# Mutating a nanobody against the transcriptional repressor Mce3R

Mce3R target: MHKKVDTKVEEKRVRSKSEEKRSQIIDAAGALFITDGFEKVSMEQIAKSAGVSKQTVYSHFGNKQLLFTAAIDCKCEEYDLAPNKIKQPMGCEEYLSLFSQQLSSLLISEDAIGMFRACISGAGQSEVSKLFWEAGPGKIRRQLRVYLEEQSKLGILCIENIDTAAAQLMSMIVCETQFQSLIGLPQSKSTEELKQYATQCAQLFYKAYRC

Starting nanobody (both chains numbered sequentially): EVQLVESGGGLVQPGGSLRLSCAASGRISDFDAMAWYRQAPGKGRELVAGIIGESITNYADSVKGRFTISRDNAKNTLYLQMNSLRPEDTAVYYCAAAVYFSAIGLLSNEEEYDYWGQGTLVTVSS

In silico complex, binder last:
């Protein structure tokens, strides 16, 4: 029933004035970073767009690099890709399937495609691509690596090179679907078709690496 | 299980410098965030400096411009370079690491850090 869940969610979703300003700033920053590029966006522009003072932006986020990171973290959390929230009793194959489904959905999202395009367009501006990698894809890959190492230590997976295995799974998920989206082809797969593909990637990976 | 071991603490005169090191038993490249905290007598622990990845940093206002956090993944070590030390910098300094850390918390949410060192004492005598 909605009421018990709503009570818990309402308590966690009751935002202070400070948390509301944080969300406003993150939303404004994310949009500006995608449209105008990291290098050209200023904290003053973000403050104006969010309807807050420049001092308020600095108070919440410290600097532009942290704000960029926070915007990406917020997007990743929308897809439950926060690895410190891995639930231990979930089976390995089930976890890999859920991870793959959520990553597939994130990678084809409008905001993710916009950010990847911004990084590609700005190739040669190493700061933004490095920051994006550290806050997004690299962070997700690192968390997958940590999970795979734990499953290998438990004897569930048998992996000689954990870094290679993590890259293999992520590459299968990213492959054709995201590339087509990046070059502007219309998305031809339904949400369920993408989910099924991602599950099949996880199943293939698990079959290849299970002890 | 990861162990963090701090070193480099000691007694130093005001205006002096120290470099703290934190050696990890696991790969520090597996941590989303690492940080230095400190605890002065009678006070709670407070963030001194934090780092996400290799280059995204935040500092407490009281140490900005004087302290520098860095990490060396090849040496598996986190550093804190402390310059222009003051008596109020006297504290036990702790290394902390998190497998995941939300930047929304300015690297200051103590509960998000999974691993903590035992601490190293820094004394700045007047």
């Amino acid at each position: 029933m909605h009421k018990k869940v709503d009570t818990k969610v309402e308590e966690k979703r009751v935002r202070s004035k400070s948390e509301e300003k944080r969300s406003q700033i993150i939303d404004a920053a994310g949009a500006l970073f995608i449209t105008d590029g990291f290098e050209k966006v200023s904290m003053e522009q973000i403050a104006k767009s969010a309807g807050v003072s420049k001092q308020t932006v600095y108070s919440h986020f410290g600097n532009k690099q942290l704000l960029f990171t926070a915007a990406i973290d917020c997007k990743c959390e929308e897809y439950d890709l926060a690895p410190n929230k891995i639930k231990q009793p979930m089976g390995c194959e089930e976890y890999l399937s859920l991870f793959s489904q959520q990553l597939s959905s994130l990678l084809i999202s409008e905001d993710a495609i916009g950010m990847f395009r911004a990084c590609i367009s700005g190739a040669g501006q190493s700061e933004v691509s490095k920051l994006f990698w550290e806050a997004g894809p690299g962070k997700i890959r690192r968390q997958l690596r940590v999970y795979l190492e734990e499953q290998s230590k438990l004897g569930i997976l048998c992996i000689e090179n954990i870094d290679t295995a993590a890259a293999q799974l992520m590459s299968m998920i990213v492959c054709e679907t995201q590339f087509q989206s990046l070059i502007g082809l219309p998305q031809s797969k339904s949400t369920e078709e993408l989910k099924q593909y991602a599950t099949q990637c996880a199943q293939l990976f698990y079959k290849a690496y299970r002890c | 299980e990861v162990q963090l071991v701090e070193s480099g603490g000691g007694l130093v005169q005001p205006g002096g410098s120290l470099r703290l090191s934190c050696a990890a038993s696991g790969r520090i490249s597996d941590f989303d965030a690492m940080a230095w905290y400190r605890q002065a007598p009678g006070k709670g622990r407070e963030l001194v400096a934090g780092i996400i990845g290799e280059s995204i940093t935040n500092y407490a206002d009281s140490v900005k411009g004087r302290f520098t956090i860095s990490r060396d993944n090849a040496k598996n070590t986190l550093y804190l370079q402390m310059n222009s030390l003051r008596p109020e910098d006297t504290a036990v300094y702790y290394c902390a690491a998190a497998v995941y850390f939300s930047a929304i918390g300015l690297l200051s949410n103590e509960e998000e850090y999974d691993y903590w060192g035992q601490g190293t004492l820094v004394t700045v005598s007047s």

Every structure and binding outcome here is computed rather than measured.

## T to F at position 57, Y to P at position 100

Do these mutations reduce the binder's affinity? Yes, predicted affinity falls sharply. In the starting design, binder T57 in CDR2 makes a backbone hydrogen bond to target N63, while Y100 in CDR3 hydrogen-bonds to target E77 and rests against A82, P83, N84 and K139. The mutant cannot be placed reliably. Proline may distort CDR3, but either mutation could be responsible.

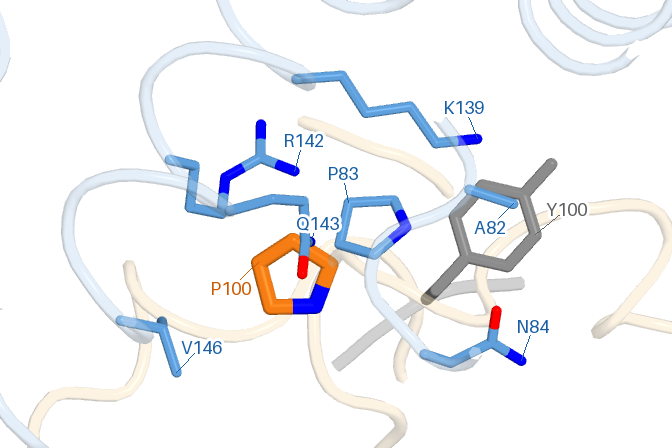
Y to P at position 100, overlaid on the earlier pose near target A82, P83 and K139, with the old side chain gray, the new one orange and target residues blue. In every panel, a dashed line is a polar contact in that particular model; only those that persist from model to model count as bonds in the text.

## I to A at position 104, E to R at position 112

Does this mutant still hold onto the target as well as before? Yes, and it is predicted to hold better, becoming the working design. Binder position 104 gives up packing against target I26 and A70, while binder residues 103 to 105 gain backbone hydrogen bonds to target R22. Binder L106 moves from target H60 and F61 to R22. Position 112 has no stable contact either way, and this pair alone cannot show which mutation helps.

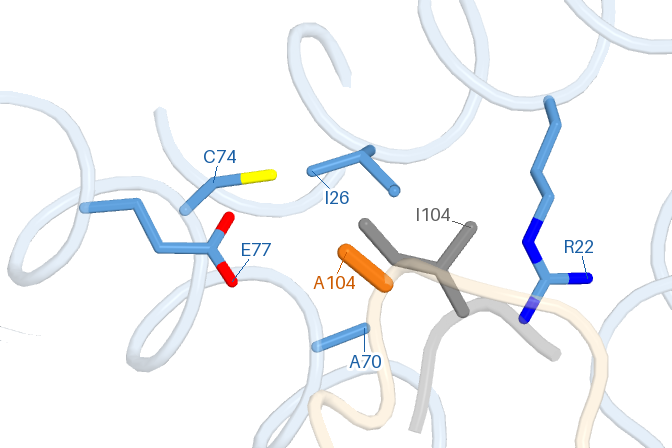
I to A at position 104, near target R22, I26 and A70.

## F to D at position 31, Y to D at position 100

Could two aspartates give the binder a tighter hold? No, the modelled hold is far looser. Binder F31 only grazes target R142, but Y100 bonds to target E77 and lies against A82, K139 and Q143. No dependable binding geometry emerges for the mutant. Replacing that ring with a negative charge near E77 is one plausible cause.

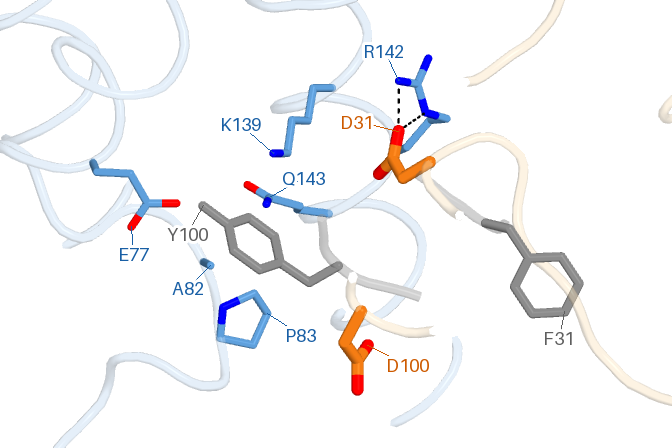
F to D at position 31 and Y to D at position 100, near target E77, K139 and R142.

## R to W at position 27, R to M at position 112

How does binding fare with this pair? It is predicted to be severely impaired. Binder R27 in CDR1 forms a salt bridge with target D163 and leans on R145 despite their shared charge. Tryptophan keeps neither contact, and position 112 stays unengaged. The lost bridge may matter, though removing either arginine could contribute.

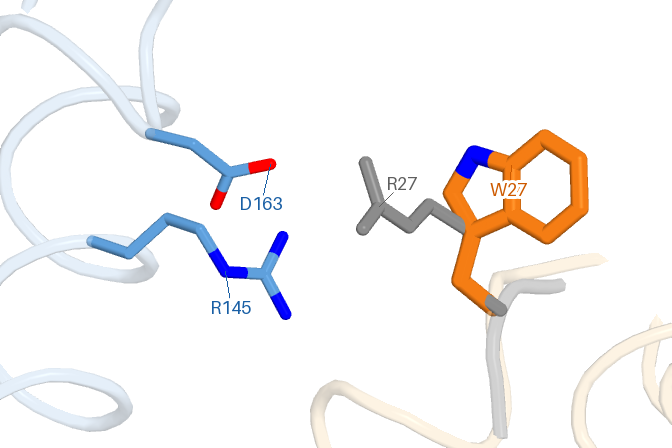
R to W at position 27, near target R145 and D163.

## G to V at position 53, Y to E at position 113

Is this mutant a stronger binder, a weaker one, or unchanged? Much weaker, the prediction says. Binder V53 gains packing against target E134 and R142, while position 113 has no lasting contact before or after. Elsewhere, binder R27, V99 and Y100 lose their polar links to target D163, Q143 and E77, respectively, suggesting a shifted fit.

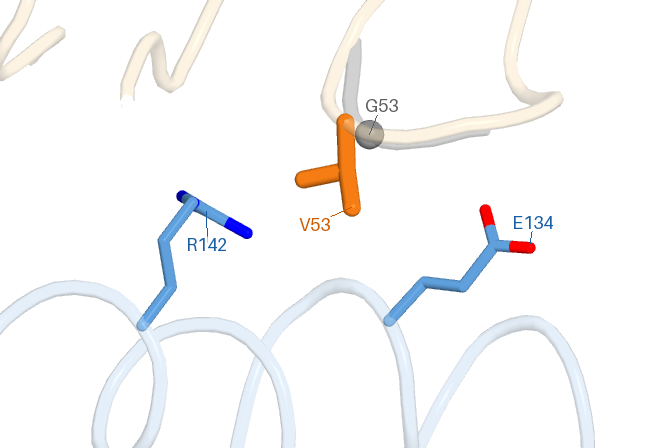
G to V at position 53, near target E134 and R142.

## A to I at position 104

Does restoring isoleucine reduce affinity? No, computed affinity increases, and this becomes the working design. Binder I104 keeps the backbone bond to target R22 and adds packing against I26, D73 and C74, probably filling space that alanine leaves empty.

Only E to R at position 112 now differs from the start, so that mutation appears to account for the earlier gain, although no direct contact explains it.

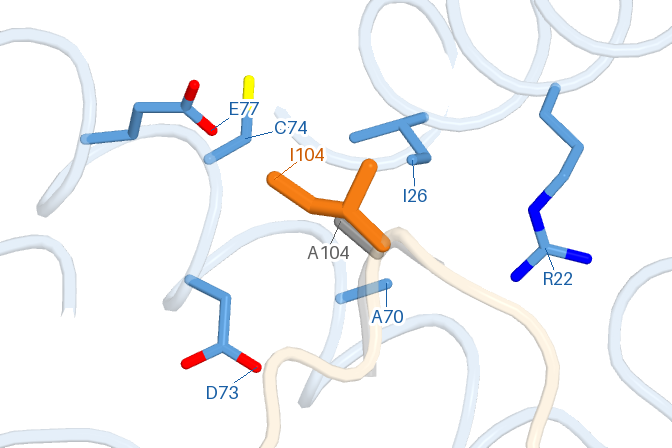
A to I at position 104, near target R22, I26, D73 and C74.

## G to Y at position 105

Does the tyrosine mutant hold on as well as before? Yes, about as well in the model, and the working design keeps glycine. Binder G105 makes a backbone bond to target R22, whereas tyrosine merely brushes R22 and E77. That particular bond seems dispensable.

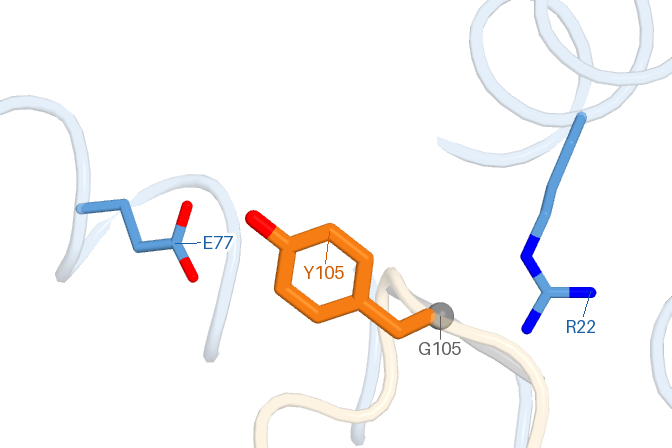
G to Y at position 105, near target R22 and E77.

## Y to F at position 100, I to A at position 104

Could these smaller side chains tighten the hold? No, a looser hold is predicted. Binder F100 packs against target P83 and Q143 just as tyrosine does, but A104 loses target I26 and D73 while retaining C74. Alanine has already compared poorly with isoleucine here, so tyrosine's missing hydroxyl need not be the cause.

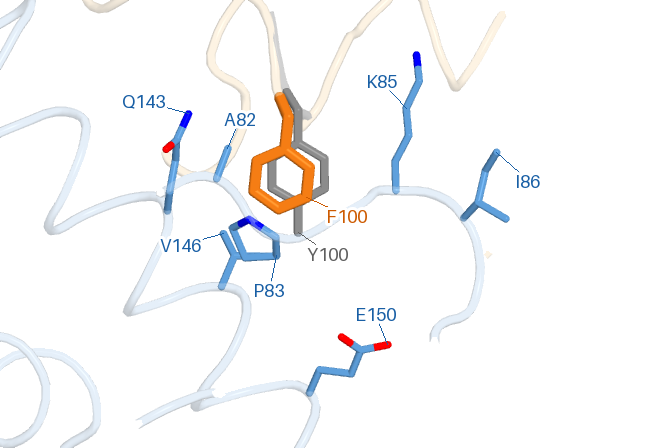
Y to F at position 100, near target P83 and Q143.

## I to L at position 56

What does this swap do to binding? It impairs predicted binding. Binder L56 still meets target Q65, L66 and T69 but loses L131. Binder T57 and L107 also let go of target N63 and L66, respectively. Leucine matches isoleucine in size and is similarly hydrophobic, so the branching probably matters.

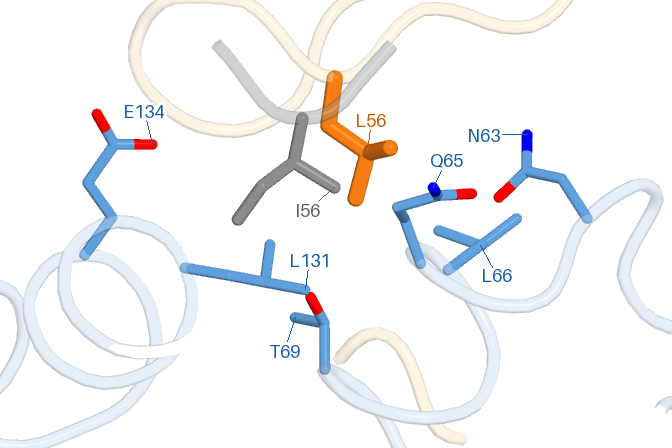
I to L at position 56, near target Q65, L66, T69 and L131.

## D to E at position 32

Does a longer acid make the binder stronger, weaker or no different? No real change is predicted, and aspartate stays. Binder D32 forms a salt bridge with target R142, whereas glutamate pairs with K139, and both bond to Q143. Binder S29 gains a backbone bond to target R142 as binder R27 loses target R145 and D163, so gains and losses may cancel.

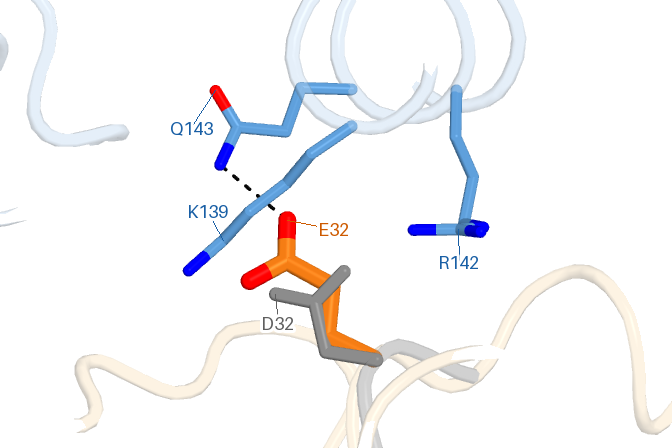
D to E at position 32, near target K139, R142 and Q143.

## G to D at position 53, F to L at position 101

Does this pair lower affinity? Yes, expected affinity drops steeply. Beforehand, binder G53 skims target R142 and binder F101 makes a backbone bond to target K139. The mutant has no trustworthy placement, so contacts cannot settle the cause. Position 53 may have little room, though neither valine nor aspartate is tested there alone.

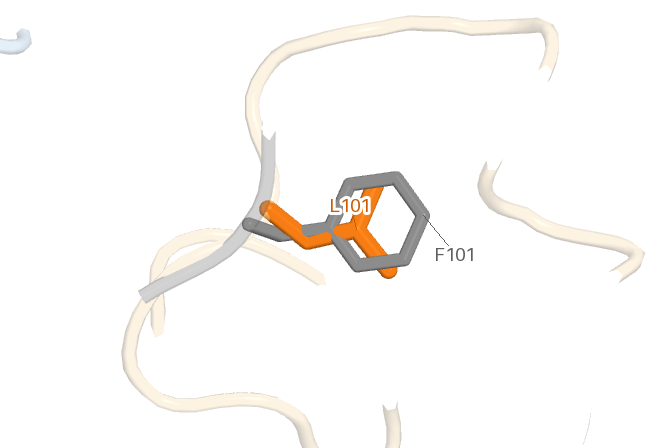
F to L at position 101, overlaid on the earlier pose, with no target residue close enough to draw.

## I to Y at position 56, F to I at position 101

Does this mutant keep its grip on the target? No, it is predicted to hold far less well. Binder I56 normally nestles among target Q65, L66, T69 and L131, while binder F101 has its backbone bond to target K139. Where the mutant sits is uncertain. Tyrosine may crowd the patch, or isoleucine may reshape CDR3.

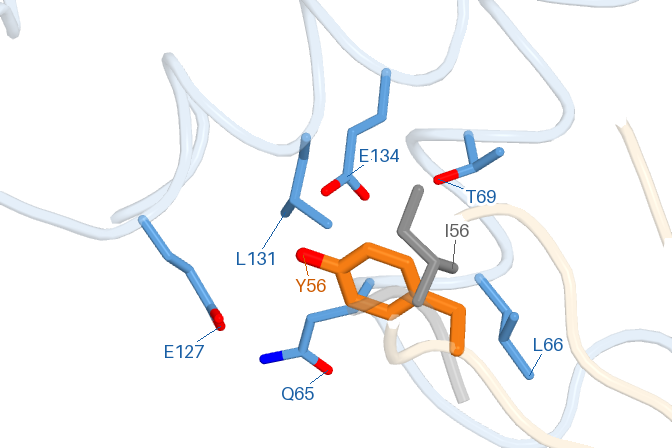
I to Y at position 56, near target L66, T69 and L131.

## T to G at position 57, I to L at position 104

Could these mutations give a firmer hold? No, the computed hold loosens. Both positions keep their backbone bonds, to target N63 and R22, but binder L104 trades target D73 for A70. Binder L106 and L107 also lose their packing against target R22 and L66. Leucine's shape or glycine's flexibility could be responsible.

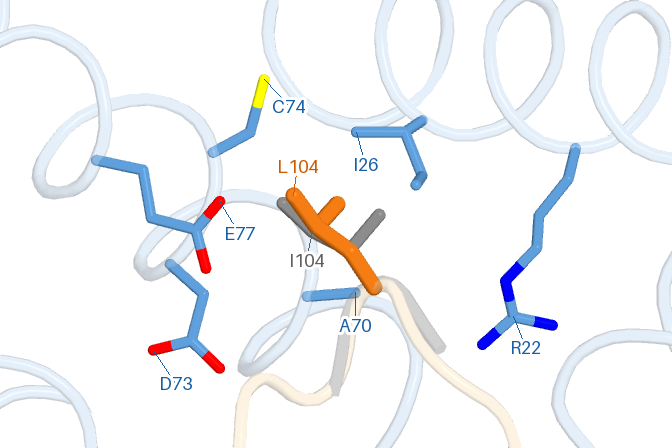
I to L at position 104, near target I26, A70, D73 and C74.

## L to S at position 106, L to M at position 107

How does binding respond to these neighbouring mutations? Predicted binding improves, and both enter the working design. Binder L106 packs against target R22, which serine hardly reaches, while binder M107 preserves the contact with target L66. A small polar residue may suit the charged R22, and flexible methionine may fit L66 better, but their contributions are not separated.

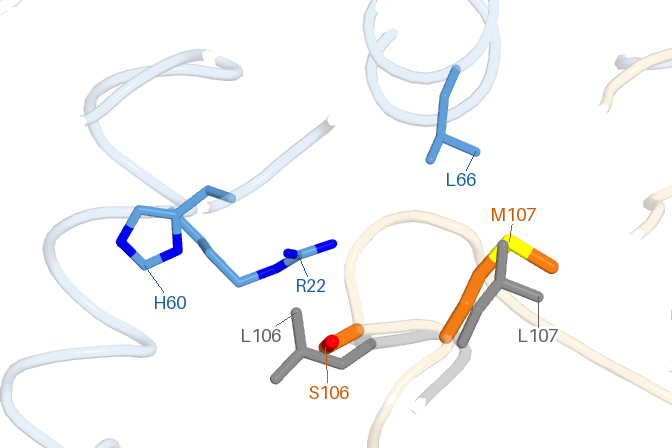
L to S at position 106 and L to M at position 107, near target R22, H60 and L66.

## I to Y at position 56, A to I at position 103

Is this bulkier mutant stronger, weaker or unchanged? It is modelled as a far weaker binder. Binder A103 sits against target T69 and A70, with backbone bonds to R22 and D73, and binder I56 touches target L66, T69 and L131. The mutant finds no convincing arrangement. Crowding at either position is plausible, and this is another large loss involving Y56.

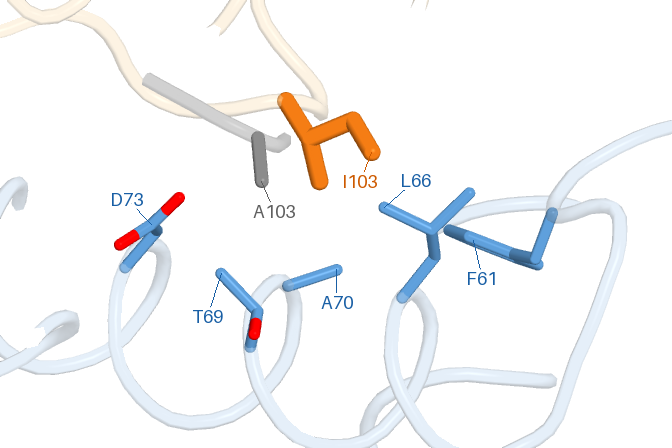
A to I at position 103, near target T69, A70 and D73.

## S to N at position 102, I to N at position 104

Do two asparagines reduce affinity? Yes, predicted affinity decreases. Binder N102 keeps serine's hydrogen bond to target E77 and adds packing against D73. Binder N104 retains target R22 and I26 but loses D73 and C74, and binder G105 loses its bond to R22. This fits a preference for a hydrophobic residue at 104 without proving it.

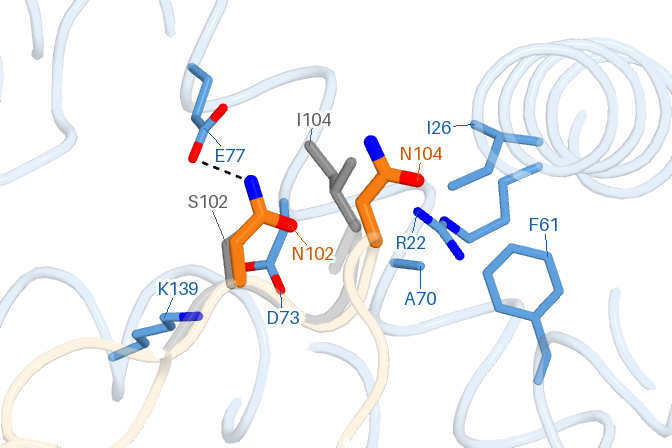
S to N at position 102 and I to N at position 104, near target I26, D73 and E77.

## S to R at position 55, I to A at position 104

Does this mutant hold on as well as the working design? No, it is expected to hold less well. Binder R55 replaces a hydrogen bond to target E134 with salt bridges to E127 and E134, but approaches the positive K130. Binder A104 loses target I26, D73 and C74, and binder M107 loses target L66. The new bridges apparently do not make up for the lost packing.

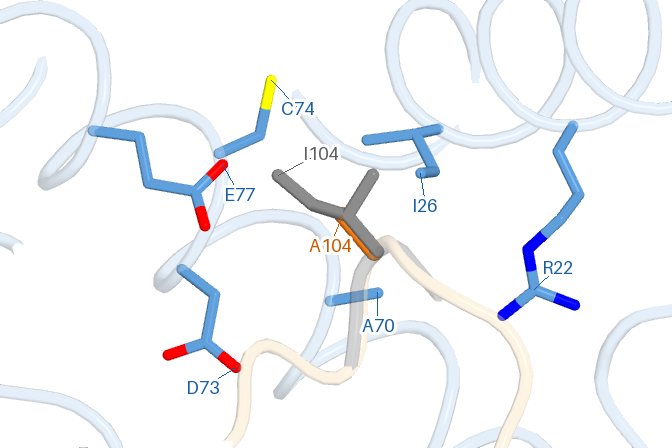
I to A at position 104, near target I26, D73 and C74.

## V to I at position 99, A to W at position 103

Could these larger residues tighten the hold? No, the predicted hold is much looser. Binder I99 keeps target V146 but loses the backbone bond to Q143. Binder W103 reaches target E134, A135 and K139 while giving up A70 and the bond to R22. CDR2 contacts also rearrange, suggesting that the added bulk displaces the binder.

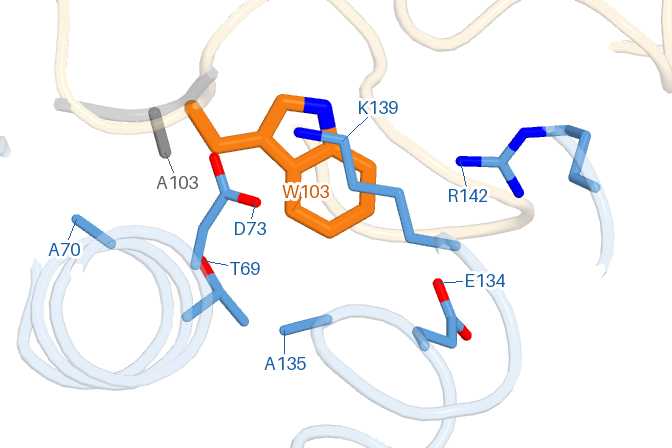
A to W at position 103, near target T69, D73, E134 and K139.

## What Mce3R wants from a binder

The best design combines E to R at position 112, L to S at position 106 and L to M at position 107, and its predicted binding is far better than the starting nanobody's.

Its sequence: EVQLVESGGGLVQPGGSLRLSCAASGRISDFDAMAWYRQAPGKGRELVAGIIGESITNYADSVKGRFTISRDNAKNTLYLQMNSLRPEDTAVYYCAAAVYFSAIGSMSNEERYDYWGQGTLVTVSS

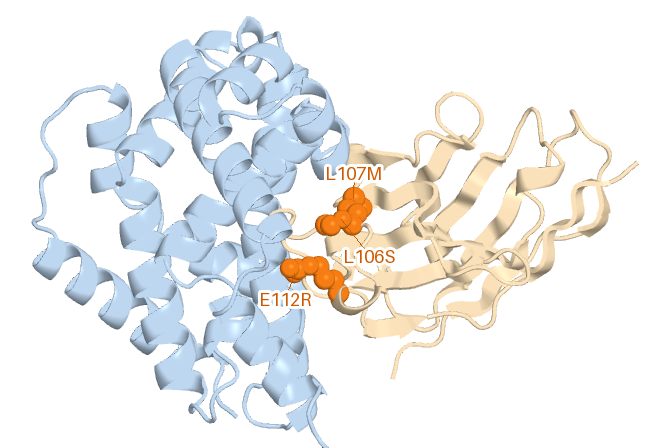
The final complex, with the target pale blue, the binder pale orange and side chains that differ from the start as orange spheres.

The predictions favor closely fitting hydrophobic side chains, most clearly binder I104 against target I26, D73 and C74, and binder I56 against target L66, T69 and L131. They also favor arginine over glutamate at 112, despite its lack of steady contact.

Paired mutations give less certain support to a small residue at 103, an aromatic ring at 100, glycine at 53, phenylalanine at 101, and serine with methionine at 106 and 107. In CDR1, the modelled interface pairs opposite charges: binder R27 with target D163, binder D30 with target R145, and either acid at 32 with target K139 or R142.

The predictions discourage shrinking I104, reshaping I56, removing the ring at 100, or adding bulk at 53 or 103. New contacts tend not to pay when established ones are lost along the way.